The target is the 10 kDa chaperonin of Cetobacterium, a member of the GroES family of protein-folding helpers.

Target sequence: MKIKPIGKRVLVKTINLEEKTSTGIILIQNNEEKNYRIGEIISLSTDSEVNSLFSINDKVIFSKKSGVKINDSSKEQILLNLEEIFGIIEE

Starting binder sequence: SLETAQKFVGKYKELFGLVMQENKKELDELKKKDFKKYKEFKGLIESQIYSPYLTVMRRLAKANS

Predicted complex (target, then binder):
């Protein structure tokens, strides 16, 4: 299913960061339960604010309670509002 | 814009709170047993959470230039 976000929204696929890099991975090693998720942007709305901040393939961090889950047969996708994104992860 | 930047300061604080809550048991134990290590761990969390926020701020600065 192909979804094009509208308004102040992005579509992400969920990803797992298995290894730390020397440059910017958030260290959360003492708890198996995490309150945040990381996603890779696969689609953007045409909103000017969204496009000034984000690009395809950016990795964003957000609350695990945020967004609308859209389950494809092969991968989990989450539709996020701009206000639900905590920040952008760089390696 | 200034309004967008202020929203992400709030988001940074929210993320910091979530990570502190997630690690509350270990932080509480360190605070009692080894206050120096407690401060070091808290500082590491702060620095790790600051990086995603800084990236947004750099993007906002570039967009406004």
């Amino acid at each position: 299913m192909k979804i094009k976000p509208i308004g102040k929204r992005v579509l992400v696929k969920t990803i797992n960061l298995e290894e730390k890099t020397s440059t910017g991975i958030i260290l959360i090693q003492n708890n198996e339960e995490k309150n945040y998720r990381i996603g890779e942007i696969i689609s953007l709305s045409t909103d000017s604010e969204v496009n000034s901040l984000f690009s395809i393939n950016d990795k964003v961090i957000f609350s695990k309670k945020s967004g609308v889950k859209i389950n494809d047969s092969s991968k989990e996708q989450i539709l996020l509002n701009l206000e639900e994104i905590f920040g952008i992860i760089e390696e | 814009s200034l309004e967008t930047a202020q929203k992400f300061v709030g988001k940074y604080k929210e993320l910091f709170g979530l990570v502190m809550q997630e690690n509350k048991k270990e932080l509480d134990e360190l605070k009692k047993k080894d206050f120096k290590k407690y401060k070091e761990f808290k500082g590491l969390i702060e620095s790790q959470i600051y990086s995603p926020y800084l990236t947004v701020m750099r993007r906002l600065a570039k967009a406004n230039s």

The site combines strands, short helices and loops. Its nonpolar surface includes target L53, I61, L82, F86, G87 and I88, along with a loop carrying I26, L27 and I28. The target also presents the acidic E49, D58, E83 and E90, and a more polar stretch at K34, N35 and Y36.

The binder is a 65-residue miniprotein that meets this site with two helices. Each step makes one replacement in the reference, meaning the best design so far, and is compared with it. All structures and outcomes described here are computed predictions that no measurement has verified.

## Step 1: F8V

The replacement under evaluation is F8V, and the result is predicted to bind more loosely than the reference, here the starting design. On the binder's first helix, F8 lies against target L53, L82 and F86. Valine is also nonpolar but much shorter, and probably cannot span that patch. The variant has no reliable modelled placement, so its contacts are unknown. F8 stays.

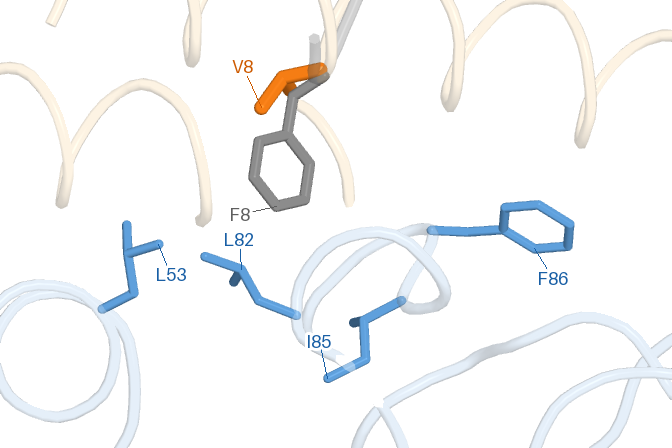
F8V beside target L53, L82, I85 and F86, with the old side chain in gray, the new one in orange and target residues in blue. Dashes in these pictures mark polar contacts in a single prediction; some don't hold up in repeat predictions, and the text doesn't count them.

## Step 2: V19L

The V19L variant's computed affinity appears lower than that of the reference. Binder V19, on the first helix, touches I28 in the target's nonpolar loop. Leucine adds a carbon and moves the branch outward, which may crowd this contact, although the variant's position on the target is too uncertain to confirm it. Valine is retained.

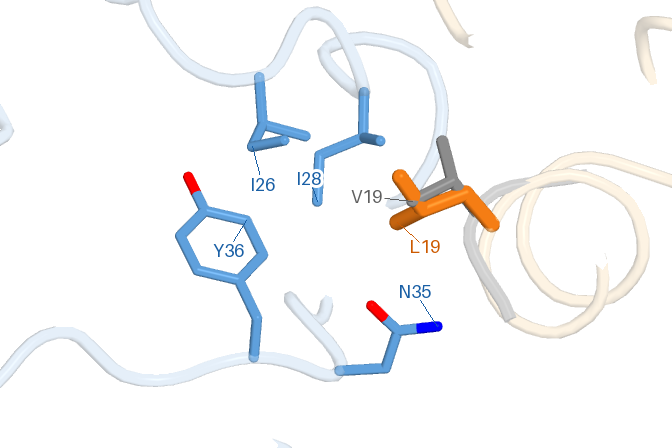
V19L among target I26, I28, N35 and Y36.

## Step 3: V56K

In the model, the V56K variant engages the target far less strongly than the reference does. V56, on the binder's second helix, rests on target strand residues G87 and I88. Glycine has no side chain, so a partner can approach it closely. Lysine presumably brings too much length, and a charge, to this close nonpolar fit. No dependable complex emerges, and V56 remains.

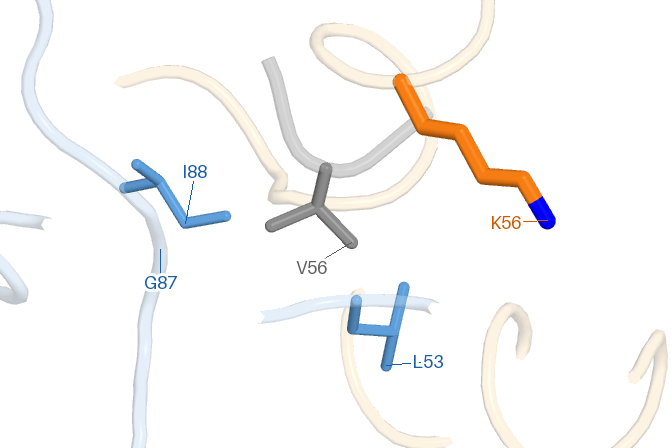
V56K, laid onto the reference's pose, with target L53, G87 and I88.

## Step 4: L60Y

L60Y is expected to leave the binder less able to bind the target. L60 on the second helix meets target L53, which binder F8 and R59 also touch. A rigid ring with a hydroxyl may fit this shared patch less well than leucine, but where the tyrosine would sit is unresolved. The reference is unchanged.

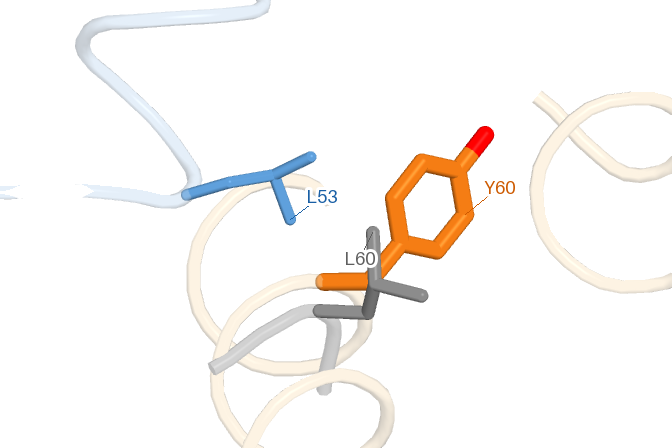
L60Y next to target L53.

## Step 5: I49W

On this prediction, I49W would make binding weaker. Binder I49, on the second helix, has no persistent contact with the target, and the variant cannot be placed with confidence, so contacts do not explain the loss. The bulky indole might disturb the binder's own packing or its approach to the site. I49 is kept.

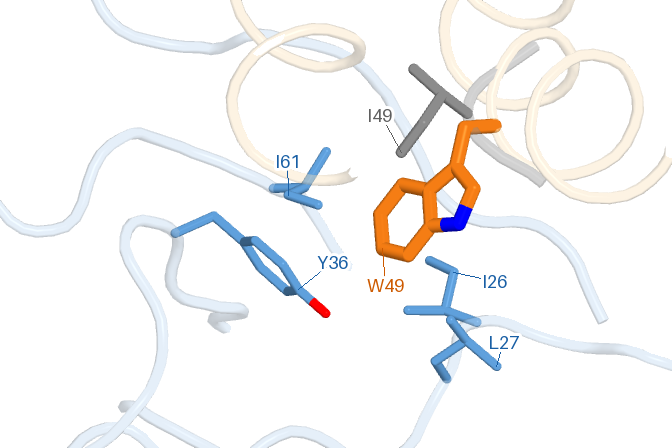
I49W with target I26, L27, Y36 and I61.

## Step 6: E22D

Set against the reference, the E22D variant is predicted to bind better. On the first helix, binder E22 leans on target K34. D22 keeps that contact, adds packing against target N35, and forms hydrogen bonds with N35, including to its backbone. The shorter side chain plausibly puts the same charge where the loop can donate hydrogen bonds. Elsewhere, binder P52 trades packing on target I61 for I88. E22D is carried forward.

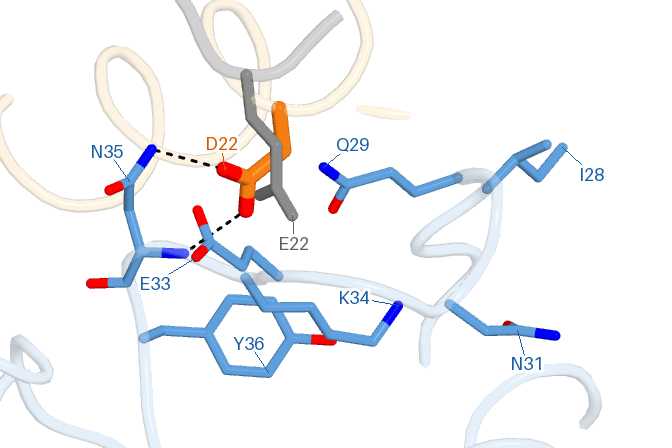
E22D near target E33, K34, N35 and Y36.

## Step 7: K7M

With K7M under evaluation, the model gives a tighter binder than the reference. Binder K7, on the first helix, lies along target E83 and forms a salt bridge with it. M7 gives up the bridge but still touches E83 and also reaches target L82, while binder F8 loses contact with target F86. An exposed salt bridge competes with water, so the added nonpolar packing may be worth more. K7M joins the reference.

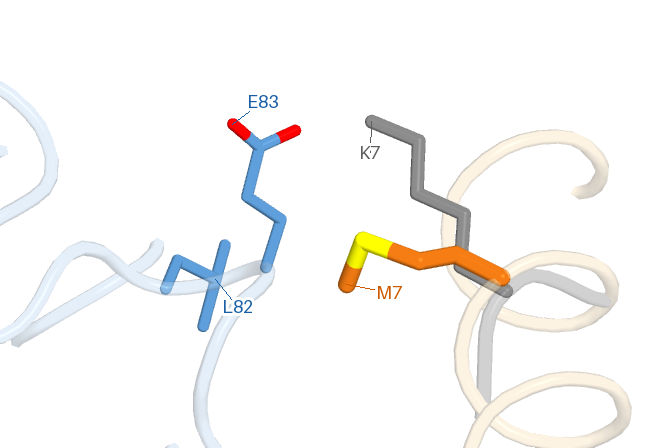
K7M beside target L82 and E83.

## Step 8: L15I

The L15I variant's predicted affinity seems lower than the reference's. Binder L15, on the first helix, sits against target I61 and F86. Isoleucine keeps both and adds target Y36, and binder R59 gains a salt bridge with target E90. These gains do not explain the decline. Branching next to the backbone may suit the helix or the local shape less well. L15 stays.

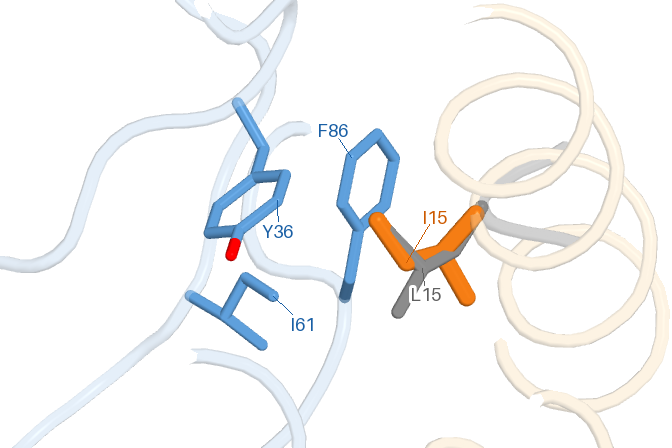
L15I among target Y36, I61 and F86.

## Step 9: L15Y

The L15Y variant is modelled as engaging the target less strongly than the reference. Like isoleucine, tyrosine adds target Y36 to I61 and F86, and the bridge from binder R59 to target E90 appears again. Binder P52 loses its contact with target I89. Both replacements touch more of the target from position 15 yet fare worse, suggesting that leucine's shape matters more than reach. Leucine is retained.

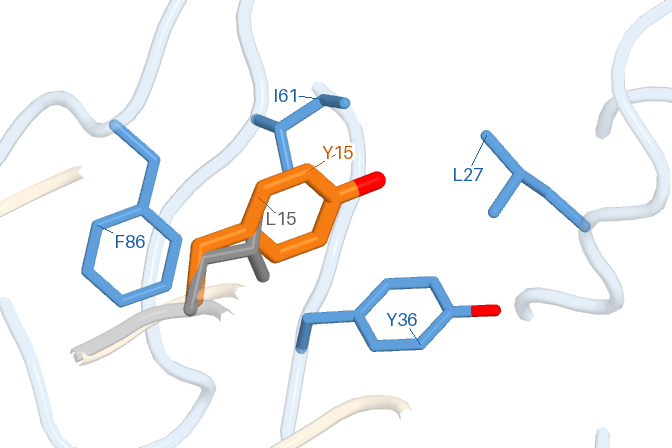
L15Y with target L27, Y36, I61 and F86.

## Step 10: Y53V

Y53V is predicted to reduce the binder's ability to hold the target. Binder Y53, on the second helix, only grazes target F86 and G87, as does valine. Elsewhere, binder S1 gains a hydrogen bond to target E49 and binder F8 regains target F86, while binder K11 stops packing against target E83. No single change clearly explains the result, though the ring may help position the first helix. Y53 remains.

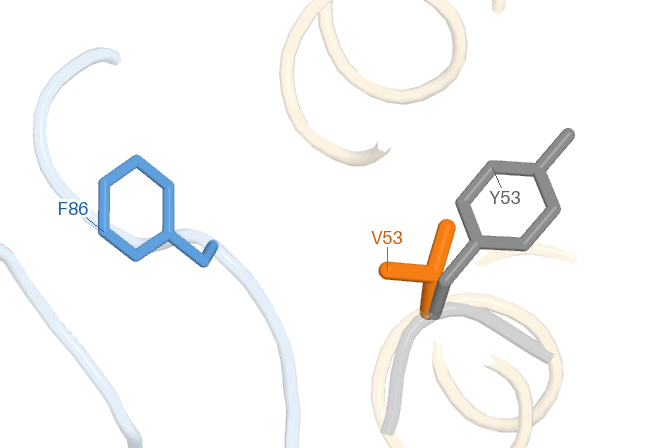
Y53V near target F86.

## Step 11: I45L

By this calculation, I45L would make binding stronger. Neither side chain at this second-helix position holds a steady contact with the target in this comparison, but binder P52 regains its packing against target I61. The benefit is perhaps indirect: leucine generally favors helices more than isoleucine does, and may seat this one better. I45L is carried forward with E22D and K7M.

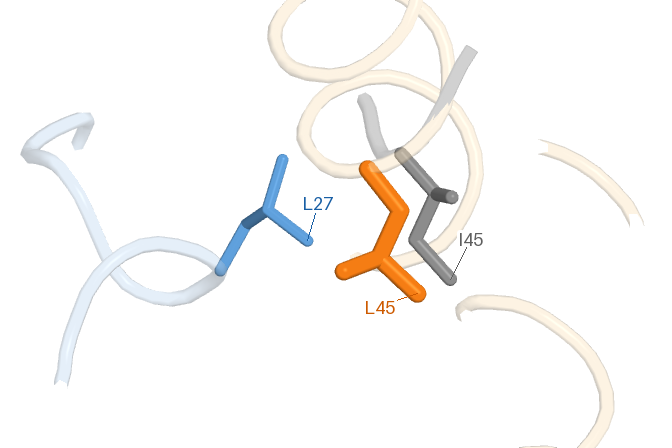
I45L near target L27.

## Step 12: L44Q

The L44Q variant is compared with the reference, and its predicted binding is about equivalent. Binder L44, on the second helix, touches target T23 and I26, whereas glutamine makes no lasting contact. This packing against the target's loop therefore seems to contribute little. With no clear gain, the reference keeps L44.

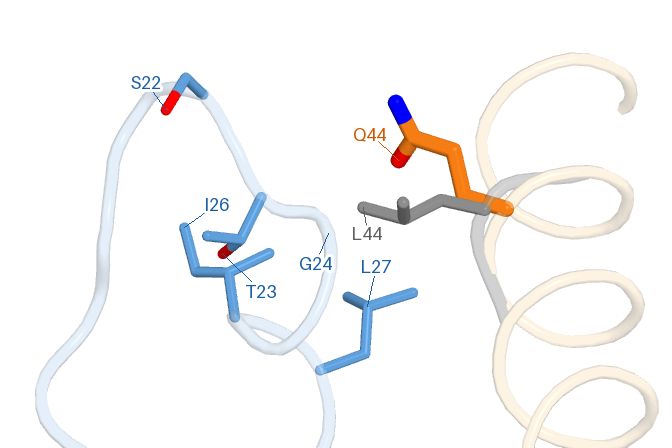
L44Q alongside target S22, T23, G24, I26 and L27.

## Step 13: V56W

Here the replacement is V56W, and the outcome is a far looser predicted binder than the reference. Binder V56 fits against target G87 and I88, while the tryptophan variant yields no trustworthy arrangement. Tryptophan is uncharged and largely nonpolar, so charge cannot account for both this result and that of lysine. Lack of room is the likelier common cause. Valine stays.

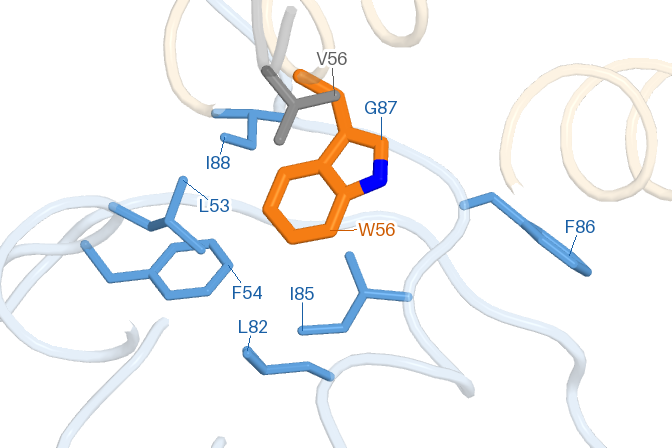
V56W among target L53, F54, F86, G87 and I88.

## Step 14: R58K

The R58K variant's modelled affinity is seemingly about the same as the reference's. Binder R58, on the second helix, forms a salt bridge with target E90. Lysine keeps the charge but finds no consistent partner, and binder T4 loses its packing against target E49. The bridge thus appears dispensable, perhaps because water readily takes its place. R58 is kept.

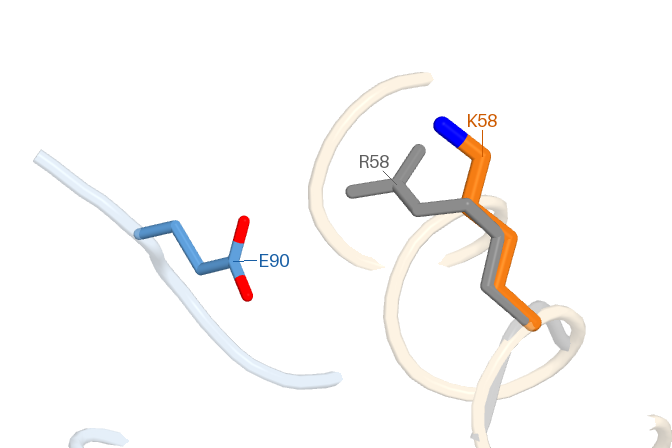
R58K beside target E90.

## Step 15: L18D

The L18D variant is computed to engage the target less strongly than the reference does. On the first helix, binder L18 touches target N35, S63 and F86, of which aspartate keeps only N35. A short, charged side chain is a poor cover for a phenyl ring, and the lost packing on target F86 is a likely cost. The reference is unchanged.

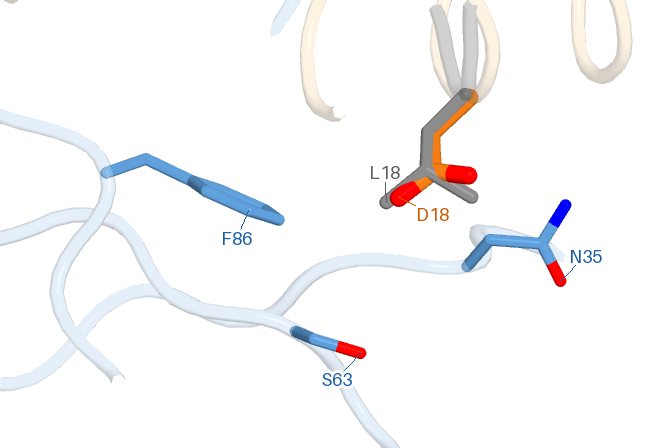
L18D with target N35, S63 and F86.

## Step 16: V56K

V56K, now made in a reference carrying E22D, K7M and I45L, is again expected to leave the binder far less able to bind. Binder V56 still rests on target G87 and I88, and the lysine variant again lacks a credible placement. Gains elsewhere apparently cannot offset a long, charged residue at this close approach. V56 remains.

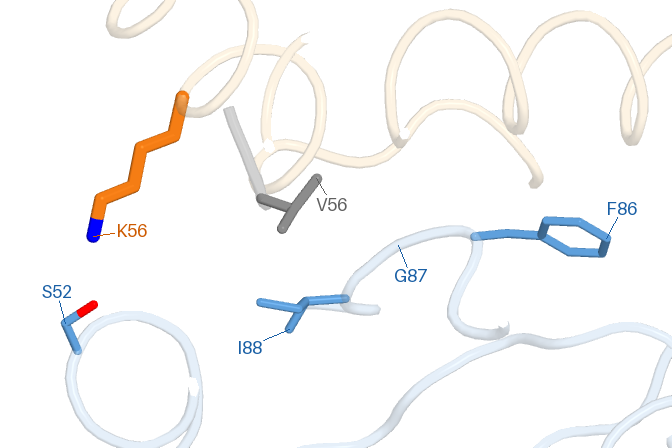
V56K, superimposed on the reference's pose, with target S52, F86, G87 and I88.

## Step 17: T55P

According to the prediction, T55P would make binding far weaker. Binder T55 lies against target I88 and E90, and so does proline, so the contacts offer no explanation. Proline lacks the amide hydrogen that helical bonding requires. Within the second helix, it probably strains the stretch that presents binder P52, V56 and R59 to the target. Threonine is retained.

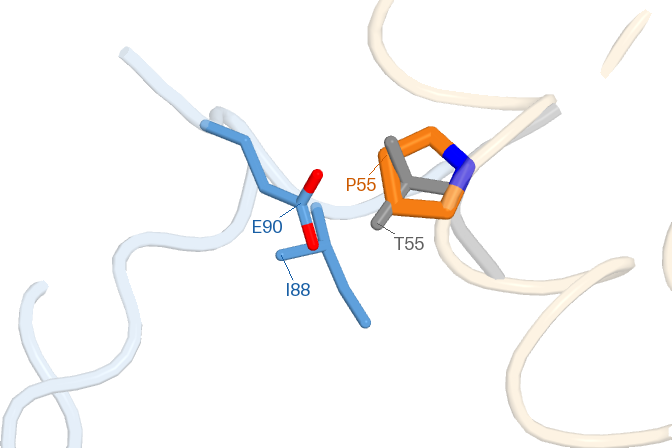
T55P next to target I88 and E90.

## Step 18: R59M

Weighed against the reference, R59M is judged far worse in predicted binding. Binder R59, on the second helix, lies against target L53 and I88, donates a hydrogen bond to the L53 backbone and forms a salt bridge with target D58. Methionine could imitate the nonpolar stem but neither polar interaction, which probably explains the loss, though the variant's bound geometry is uncertain. R59 stays.

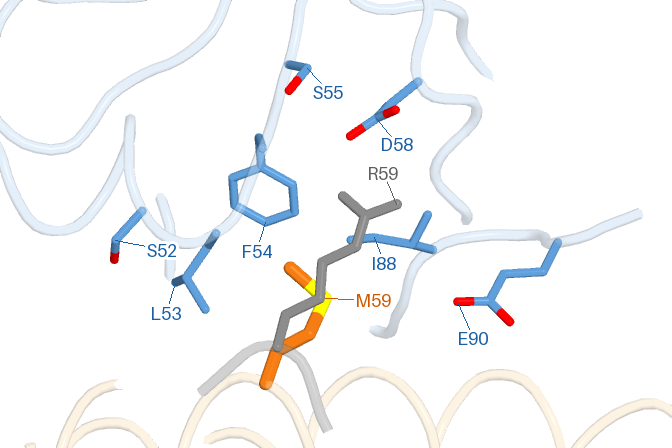
R59M among target L53, S55, D58, I88 and E90.

## Step 19: L18I

The replacement examined is L18I, and the resulting design is predicted to bind more tightly than the reference. Binder I18 keeps leucine's contacts with target N35 and F86 and exchanges target S63 for Y36. Both aspartate and isoleucine lose S63, so their opposite outcomes plausibly reflect isoleucine's nonpolar packing against the aromatic residues. L18I is carried forward.

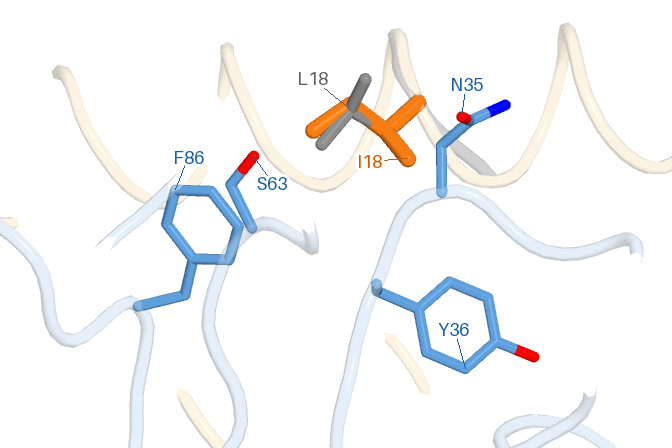
L18I with target N35, Y36, S63 and F86.

## The resulting design and its site

The best design overall carries K7M, L18I, E22D and I45L. It is predicted to bind far better than the start, and its interface is modelled with confidence.

Final binder sequence: SLETAQMFVGKYKELFGIVMQDNKKELDELKKKDFKKYKEFKGLLESQIYSPYLTVMRRLAKANS

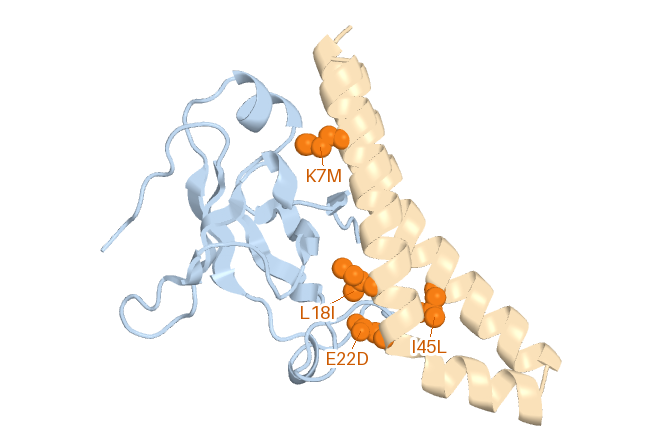
The whole final complex, with the target in pale blue, the binder in pale orange and the side chains of K7M, L18I, E22D and I45L as orange spheres.

The predictions favor, above all, an unbroken second helix lying close against target G87 and I88. Binder position 56 calls for a small nonpolar residue such as valine, and position 59 for an arginine that reaches target D58 and the L53 backbone. Binder P52, which is not varied, adds a backbone hydrogen bond with target I88. The largest predicted losses come from lysine or tryptophan at 56, proline at 55 and methionine at 59.

Along the binder's first helix, the predictions favor nonpolar side chains of particular shapes: methionine at 7 against target L82, phenylalanine at 8 against target L53, leucine at 15 and isoleucine at 18 around target F86, and valine at 19. Aspartate suits binder position 22, where it hydrogen bonds to target N35, but is disfavored at 18. Even leucine and isoleucine are not interchangeable, since the same replacement lowers predicted binding at 15 and raises it at 18.

Elsewhere on the binder, the model prefers leucine at 45 and 60, isoleucine over tryptophan at 49 and tyrosine over valine at 53, although the last two positions have little direct contact with the target. Glutamine at 44 and lysine at 58 are tolerated despite losing contacts. For this target, the predictions favor a well-matched shape at the central positions over simply touching more of the surface.